# What makes a minibinder better against a Eurybiavirus DUF1825 protein?

The target is the DUF1825 domain-containing protein from Eurybiavirus.

Target sequence: MKFFQSEVVQQELHQMQELYMDINKMGLMLSLDQKKEQLQKMMRLIEIQQTMYMRVSLSEDPEAKKLVDQVKNAAAMLGMPKEEIGPQFYDKLKENVRKMMKELPE

Starting binder, the first reference: SPIRIFLLGFAALVAFFILMREIQEEEEEEEEEEDEEEVEERLERFIEIVRPKLRRVVSVIGDGEDEEEEEEEDDDEEVDEIVESIVRLIRN

Computed backbone of the complex, before any changes:
């Protein structure tokens, strides 16, 4: 797929994988600083995913259109209406993470 | 596969959003505050509802057209990693 052959997109995918692994390597009993770091990594992961979704959704490549359909189908399988998938979904995700960060003591 | 990475990442974010929304909505619908044990019990119940759905999504993503013979062990491991990531974010 030409869209994912881009060096920029490949770097973003690797960043996502690294962020996932970093979050998974963190233990269950985190210090306050570690919780803040974990939420910051989650915020970056959401931002990368949002950027890639926008690129895919704006592409006229048939494979990109198929991928958007797959994203919406995956959401529906998880119980989320396909109509909720879009730029507002990612903004709500970031808002959720920001609320979790505000609830942490200083 | 880059497509798989993107779709799995998206599925994880959707699962996280659903779990957070369900926990938040039930807290708002209840007239009384819940203690930590009640919140944990609800979280585990929601996780067990979401886990098989997420496993199905992972199977569909990995099953492009040529992945039927892949072992279920790989799909289960990816699902477990996603679930653990979500649990850590919510519990912490």
């Amino acid at each position: 797929m030409k869209f994912f052959q881009s060096e920029v997109v490949q770097q973003e995918l690797h960043q996502m994988q690294e962020l996932y692994m970093d979050i998974n390597k963190m233990g269950l009993m985190l210090s306050l600083d570690q919780k803040k770091e974990q939420l910051q990594k989650m915020m970056r992961l959401i931002e990368i995913q949002q950027t890639m979704y926008m690129r895919v959704s704006l592409s006229e490549d048939p494979e990109a259109k198929k991928l958007v359909d797959q994203v919406k189908n995956a959401a529906a399988m998880l119980g989320m209406p396909k109509e909720e998938i879009g730029p507002q979904f990612y903004d709500k995700l970031k808002e959720n993470v920001r609320k979790m960060m505000k609830e942490l003591p200083e | 596969s880059p497509i798989r990475i993107f779709l799995l990442g998206f599925a994880a974010l959707v699962a996280f959003f659903i779990l957070m929304r369900e926990i938040q909505e039930e807290e708002e619908e209840e007239e009384e505050e819940e203690d930590e044990e009640e919140v944990e019990e609800r979280l585990e119940r929601f996780i067990e509802i979401v886990r098989p759905k997420l496993r199905r999504v992972v199977s569909v993503i990995g099953d492009g057209e040529d992945e039927e013979e892949e072992e279920e062990e790989d799909d289960d491991e990816e699902v477990d990693e996603i679930v653990e990531s979500i649990v850590r974010l919510i519990r912490n």

Every structure and every outcome described here is computed, not measured, so all statements about binding are predictions.

## 1. p.Glu84Asp

Glu84 lies on the binder's third helix and has no steady contact with the target. What happens when p.Glu84Asp shortens this side chain but keeps its negative charge?

Predicted binding is essentially unchanged, and the reference stays as it is. Asp84 has no steady target contact either. A small change that keeps the charge, at a position away from the interface, probably gives the prediction little to respond to.

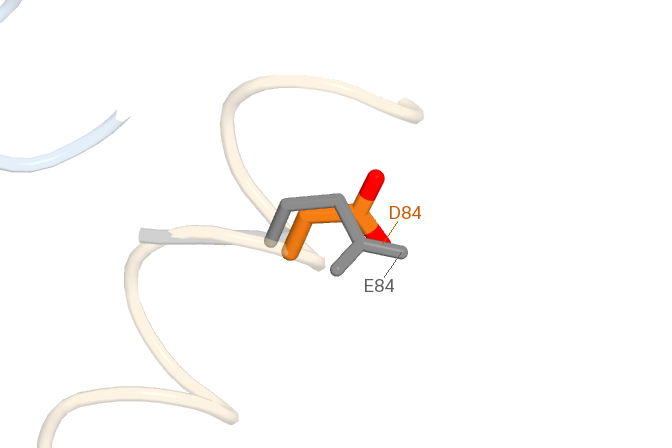
Close-up of p.Glu84Asp, with the old side chain in gray and the new one in orange; no target residue is close enough to be drawn. Dashes in these pictures mark polar contacts in a single prediction; the discussion ignores those that don't recur across predictions.

## 2. p.Leu13Met/p.Leu89Lys

Leu13, on helix 1, packs against the target's Met42, Leu45, Ile46, Gln49 and Leu93. Leu89, on helix 3, packs against the target's Gln38 and Met42. How does the design fare with p.Leu13Met/p.Leu89Lys?

It ranks lower than the reference, which is kept. The model does not place either new side chain dependably, so their contacts cannot be read. Putting a charged lysine where a greasy leucine met Met42 may be part of the cost, but the two mutations were not separated.

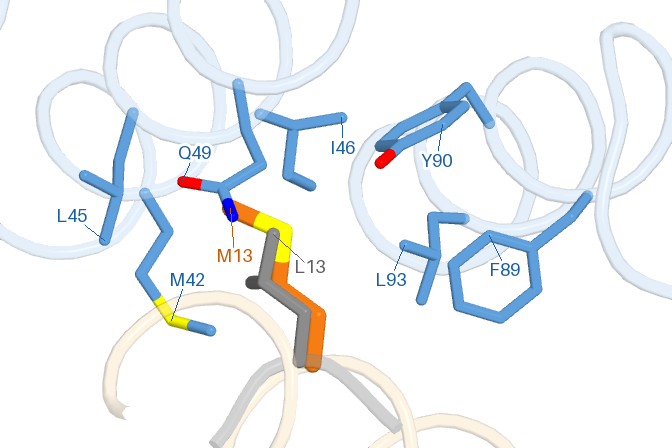
Close-up of p.Leu13Met, with the target's Met42, Leu45, Ile46, Gln49, Phe89, Tyr90 and Leu93.

## 3. p.Glu81Thr

On helix 3, Glu81 makes only marginal contact with the target's Asn24. Does p.Glu81Thr, which swaps a charged side chain for a smaller, uncharged one, matter?

The design scores about level with the reference, so the mutation is not carried forward. Thr81 does pack against the target's Asn24. One more contact with a single polar residue seems to be worth little here.

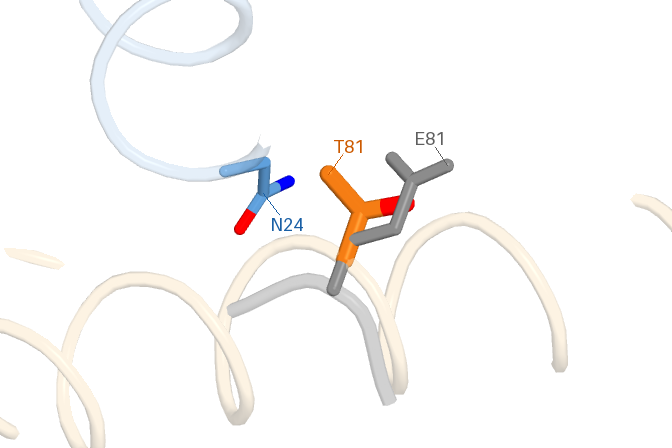
Close-up of p.Glu81Thr beside the target's Asn24.

## 4. p.Met20Tyr

Met20 sits on helix 1 and packs against the target's Met100. What does p.Met20Tyr do?

The design comes out ahead in the prediction and becomes the new reference, carrying Tyr20. The new side chain keeps Met100 and also packs against the target's Asn96, while the binder's Ala12 loses its contact with the target's Tyr20. The likely reason is size: tyrosine's larger aromatic side chain can cover more of this surface.

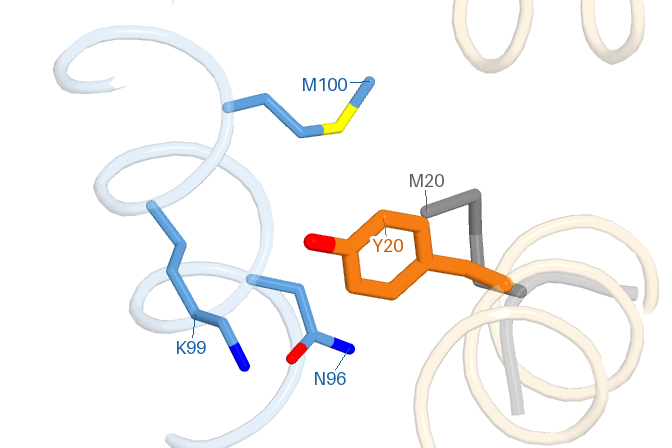
Close-up of p.Met20Tyr, with the target's Asn96, Lys99 and Met100.

## 5. p.Phe17Tyr

Phe17, on helix 1, packs against the target's Met80, Phe89, Lys92 and Leu93. Does it help to add a hydroxyl with p.Phe17Tyr?

Predicted affinity is about the same, and Phe17 remains in the reference. Tyr17 packs against the same four target residues. Because the aromatic ring is preserved, the packing probably is too, and the hydroxyl finds no new partner.

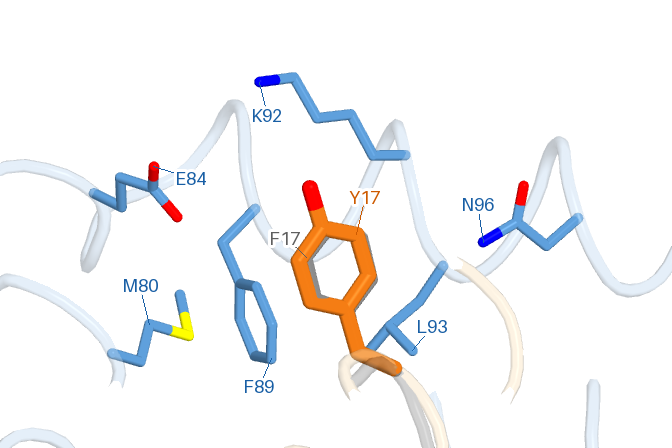
Close-up of p.Phe17Tyr, with the target's Met80, Glu84, Phe89, Lys92, Leu93 and Asn96.

## 6. p.Ser85Ala

Ser85, on helix 3, hydrogen-bonds to the target's Asn24. What does the design lose when p.Ser85Ala removes the hydroxyl?

Very little: it ranks about even with the reference, which does not change. Ala85 makes only slight contact with the target's Ile23 and Asn24, and the hydrogen bond is gone. That bond therefore seems to contribute little to the predicted affinity.

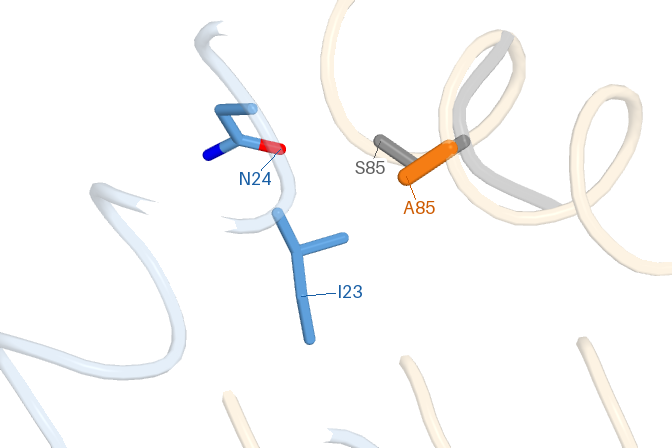
Close-up of p.Ser85Ala, with the target's Ile23 and Asn24.

## 7. p.Ala15Asp/p.Ser85Val

Ala15, on helix 1, grazes the target's Leu78, and Ser85 again starts with its hydrogen bond to the target's Asn24. What is the effect of p.Ala15Asp/p.Ser85Val?

Predicted binding is reduced, and neither mutation is kept. Yet contacts are gained: Asp15 packs against Leu78, Val85 packs against the target's Tyr20, Ile23 and Asn24, and elsewhere Phe6 reaches Phe4 and Arg88 reaches Asn24. Phe10 loses the target's Tyr90. A charged aspartate against greasy Leu78 is a plausible burden, though the pair leaves this unproven.

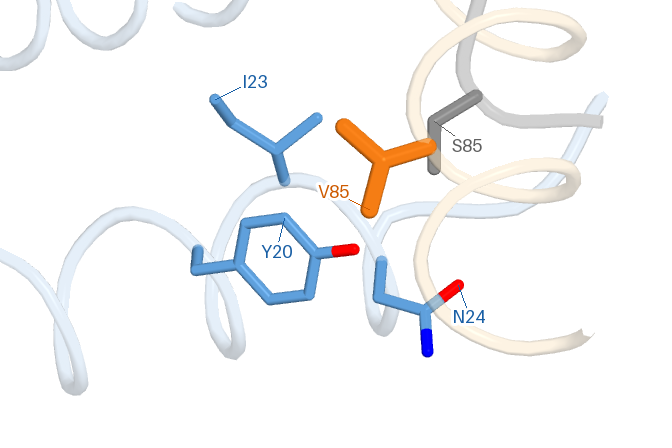
Close-up of p.Ser85Val, with the target's Tyr20, Ile23 and Asn24.

## 8. p.Ile5Tyr

Ile5, near the start of helix 1, packs against the target's Gln17. How does p.Ile5Tyr compare?

It scores above the reference and replaces it, so Tyr5 now joins Tyr20. The new side chain keeps Gln17 and adds the target's Tyr20 and Met21. Elsewhere, Ile3 gains Leu67, Leu8 packs against the target's Tyr20, and Glu78 hydrogen-bonds to that same tyrosine. A larger, aromatic side chain probably suits this mixed patch by spanning more of it.

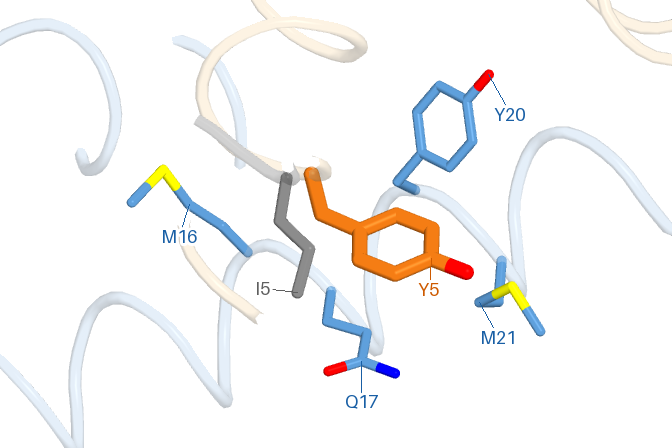
Close-up of p.Ile5Tyr, with the target's Met16, Gln17, Tyr20 and Met21.

## 9. p.Gln24Arg/p.Val83Ile

Gln24, towards the end of helix 1, and Val83, on helix 3, both lack steady contact with the target. Can p.Gln24Arg/p.Val83Ile change the prediction?

Yes: predicted affinity is higher, and both mutations enter the reference. Arg24 forms a salt bridge with the target's Glu103, whereas Ile83 still touches nothing steadily. Elsewhere, Glu25 pairs with Lys92 and Phe16 gains Asn96, but Leu13 loses Met42, Val14 loses Phe89, and the backbone of Arg91 loses its hydrogen bond to Lys35. Opposite charges meeting at Glu103 offer a likely reason, although the share due to Ile83 is unknown.

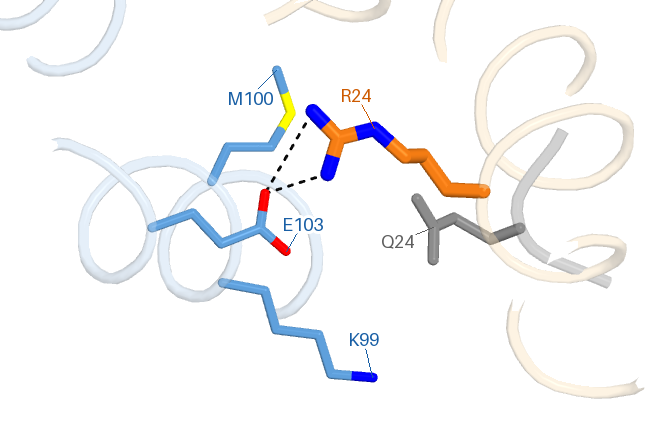
Close-up of p.Gln24Arg, with the target's Lys99, Met100 and Glu103.

## 10. p.Lys53Arg

Lys53, on helix 2, packs against the target's Leu78. Is p.Lys53Arg, one positive charge for another, any different?

The prediction puts the two level, and Lys53 stays in the reference. Arg53 still packs against Leu78, and its side chain adds a hydrogen bond to that residue's backbone. With charge and packing both preserved, the extra bond appears to count for little.

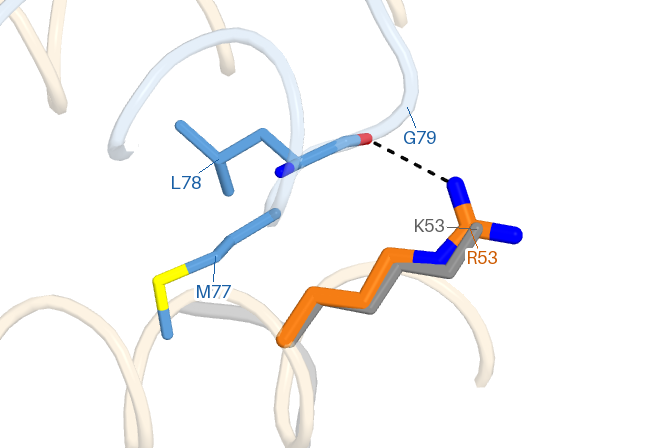
Close-up of p.Lys53Arg, with the target's Met77, Leu78 and Gly79.

## 11. p.Arg56Lys/p.Glu78Trp

Arg56, on helix 2, packs against the target's Met77. Glu78, on helix 3, packs against and hydrogen-bonds to the target's Tyr20. What follows from p.Arg56Lys/p.Glu78Trp?

The design ranks far lower, and the reference is retained. Lys56 still packs against Met77, and Trp78 still packs against and hydrogen-bonds to Tyr20. Elsewhere, Arg88 gains Leu28, while Ser85 loses its side-chain hydrogen bond to the backbone of Ile23. These modest shifts do not explain so large a drop, nor do they show which mutation is responsible.

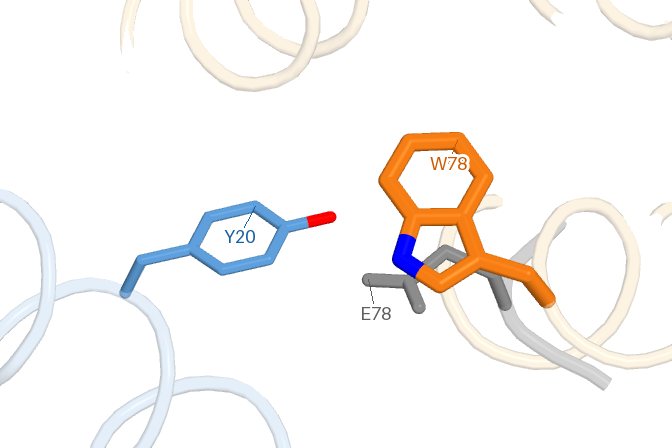
Close-up of p.Glu78Trp beside the target's Tyr20.

## 12. p.Leu7Phe

Leu7, on helix 1, packs against the target's Leu67, Gln70 and Val71. Does p.Leu7Phe, a larger greasy side chain, improve on it?

No, it comes out behind in the prediction, and Leu7 is kept. Phe7 packs against the same three residues, so the contact list alone does not account for the result. The bulkier ring may simply fit less comfortably in the same space.

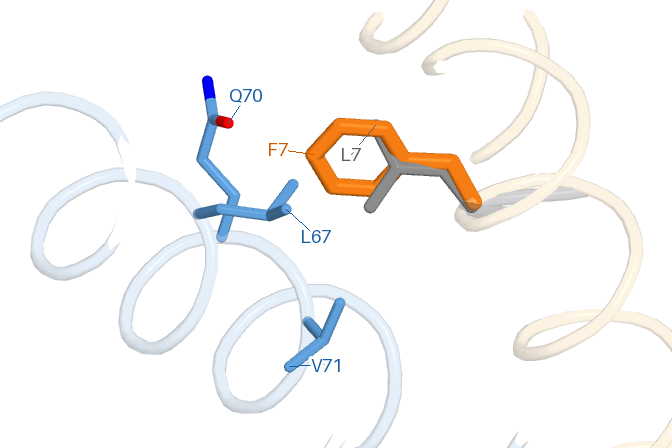
Close-up of p.Leu7Phe, with the target's Leu67, Gln70 and Val71.

## 13. p.Gly9Leu

Gly9, on helix 1, has no side chain and only brushes the target's Tyr20 and Gln49. What happens when p.Gly9Leu fills the position?

Predicted affinity is far lower, and the reference keeps its glycine. Leu9 does pack against the target's Met16, Leu45 and Gln49, and Phe10, Val14 and Arg88 each gain a neighbor. However, Ile3 loses Leu67, Phe16 loses Asn96, and Glu78 loses its hydrogen bond to Tyr20. The likely problem is bulk, with leucine needing room that glycine did not.

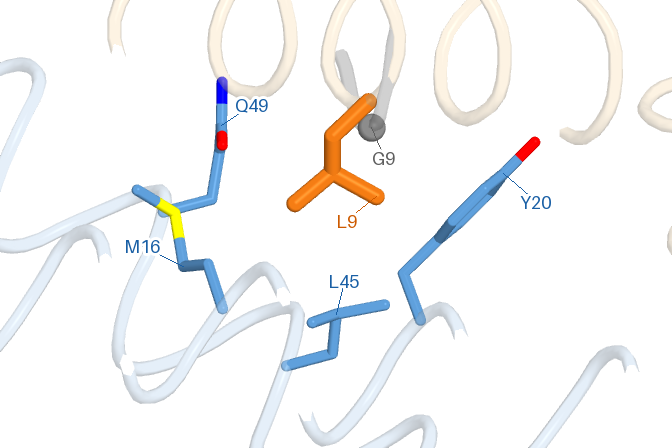
Close-up of p.Gly9Leu, with the target's Met16, Tyr20, Leu45 and Gln49.

## 14. p.Leu8Glu/p.Tyr20Trp

Leu8, on helix 1, packs against the target's Tyr20. The binder's own Tyr20, further along that helix, packs against the target's Asn96 and Met100. How does p.Leu8Glu/p.Tyr20Trp perform?

It scores far below the reference, which is unchanged. Glu8 packs against and hydrogen-bonds to the target's Tyr20, and Trp20 packs against Asn96, Lys99 and Met100 while hydrogen-bonding to Asn96. Glu78, however, loses all its contact with the target's Tyr20. Replacing greasy Leu8 with a charged residue may be costly, but the result cannot be assigned to either mutation.

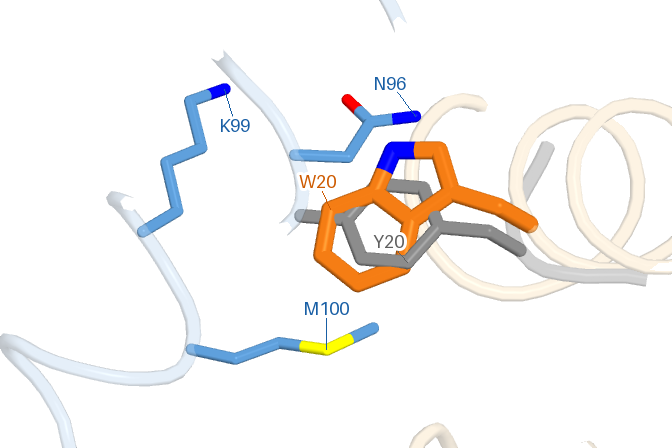
Close-up of p.Tyr20Trp, with the target's Asn96, Lys99 and Met100.

## 15. p.Gly9Ser/p.Phe17Tyr

Gly9 still only brushes the target's Tyr20 and Gln49, and Phe17 still packs against Met80, Phe89, Lys92 and Leu93. What does p.Gly9Ser/p.Phe17Tyr change?

Overall, predicted binding stays about where it was, and neither mutation is adopted. Ser9 packs against Leu45, while Tyr17 keeps its neighbors and adds packing and a hydrogen bond to Glu84. Ser85, through its backbone, and Arg88 each gain a hydrogen bond to Gln38, but Ile3 loses Leu67 and Ser85 loses its bond to the backbone of Ile23. Gains and losses may roughly cancel.

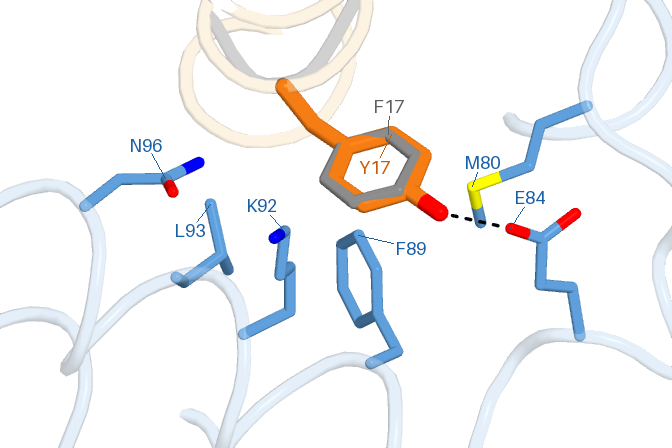
Close-up of p.Phe17Tyr, with the target's Met80, Glu84, Phe89, Lys92, Leu93 and Asn96.

## 16. p.Glu78Leu/p.Ile82Phe

Both positions are on helix 3 and face the target's Tyr20: Glu78 packs against it and hydrogen-bonds to it, and Ile82 packs against it. What if both become greasier or larger, as in p.Glu78Leu/p.Ile82Phe?

The design falls far behind the reference, which stands. Leu78 still packs against Tyr20 but cannot keep the hydrogen bond, and Phe82 packs against Tyr20 and Asn24. Elsewhere, Arg88 gains Leu28 and Leu89 loses Met42. Losing the polar partner for Tyr20 may contribute, though the two mutations remain entangled.

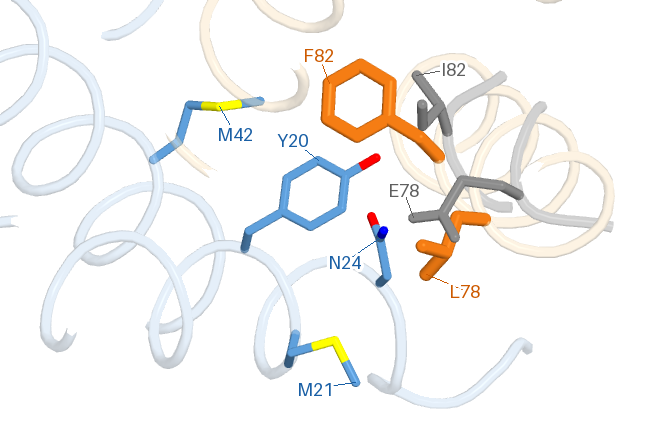
Close-up of p.Glu78Leu/p.Ile82Phe, with the target's Tyr20, Met21, Asn24 and Met42.

## 17. p.Ala12Met

Ala12, on helix 1, has no steady contact with the target in the current reference. Does p.Ala12Met, with its longer greasy side chain, make use of the position?

Not measurably in the prediction: the design ranks about the same, and Ala12 is retained. Met12 packs against the target's Tyr20 and Ile23. The added contacts do not explain why there is no gain; perhaps a flexible side chain offers little net benefit here.

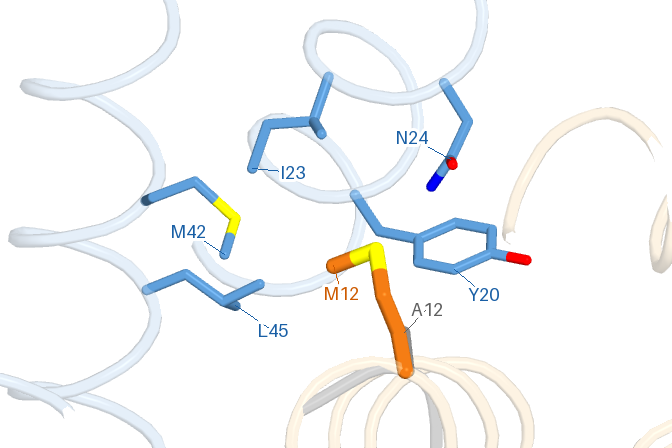
Close-up of p.Ala12Met, with the target's Tyr20, Ile23, Asn24, Met42 and Leu45.

## What this target wants from a binder

The overall best design carries p.Ile5Tyr, p.Met20Tyr, p.Gln24Arg and p.Val83Ile, and it ranks far higher than the starting binder in the prediction.

Final binder sequence: SPIRYFLLGFAALVAFFILYREIREEEEEEEEEEDEEEVEERLERFIEIVRPKLRRVVSVIGDGEDEEEEEEEDDDEEVDEIIESIVRLIRN

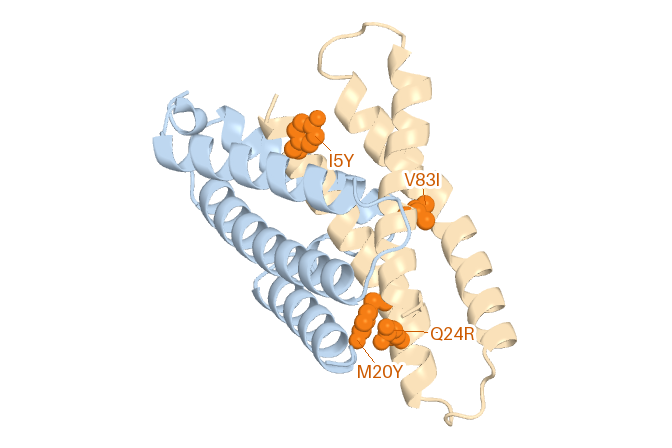
The whole final complex, with the target in pale blue, the binder in pale orange and the side chains that differ from the start as orange spheres.

Helix 1 carries most of the modelled interface. The predictions favor tyrosine at position 5, against the target's Gln17, Tyr20 and Met21, and at position 20, against Asn96 and Met100. They also favor arginine at 24, facing Glu103, though that came together with Ile83. Position 7 prefers leucine to phenylalanine, and position 17 accepts either phenylalanine or tyrosine, so an aromatic ring is the safe choice there.

Small residues suit position 9: glycine is favored over leucine, and serine was tolerated alongside Tyr17. Leu13 and Leu89 are best left in place, since changing them together lowered the ranking. Keeping Leu8, Glu78 and Ile82 around the target's Tyr20 is also prudent, although every test there changed two positions at once.

Positions 12, 53, 81, 84 and 85 tolerated single changes without clear gain. The broader lesson is that a longer contact list does not guarantee a better prediction: what the predictions favor is a side chain whose size and charge match its neighbors.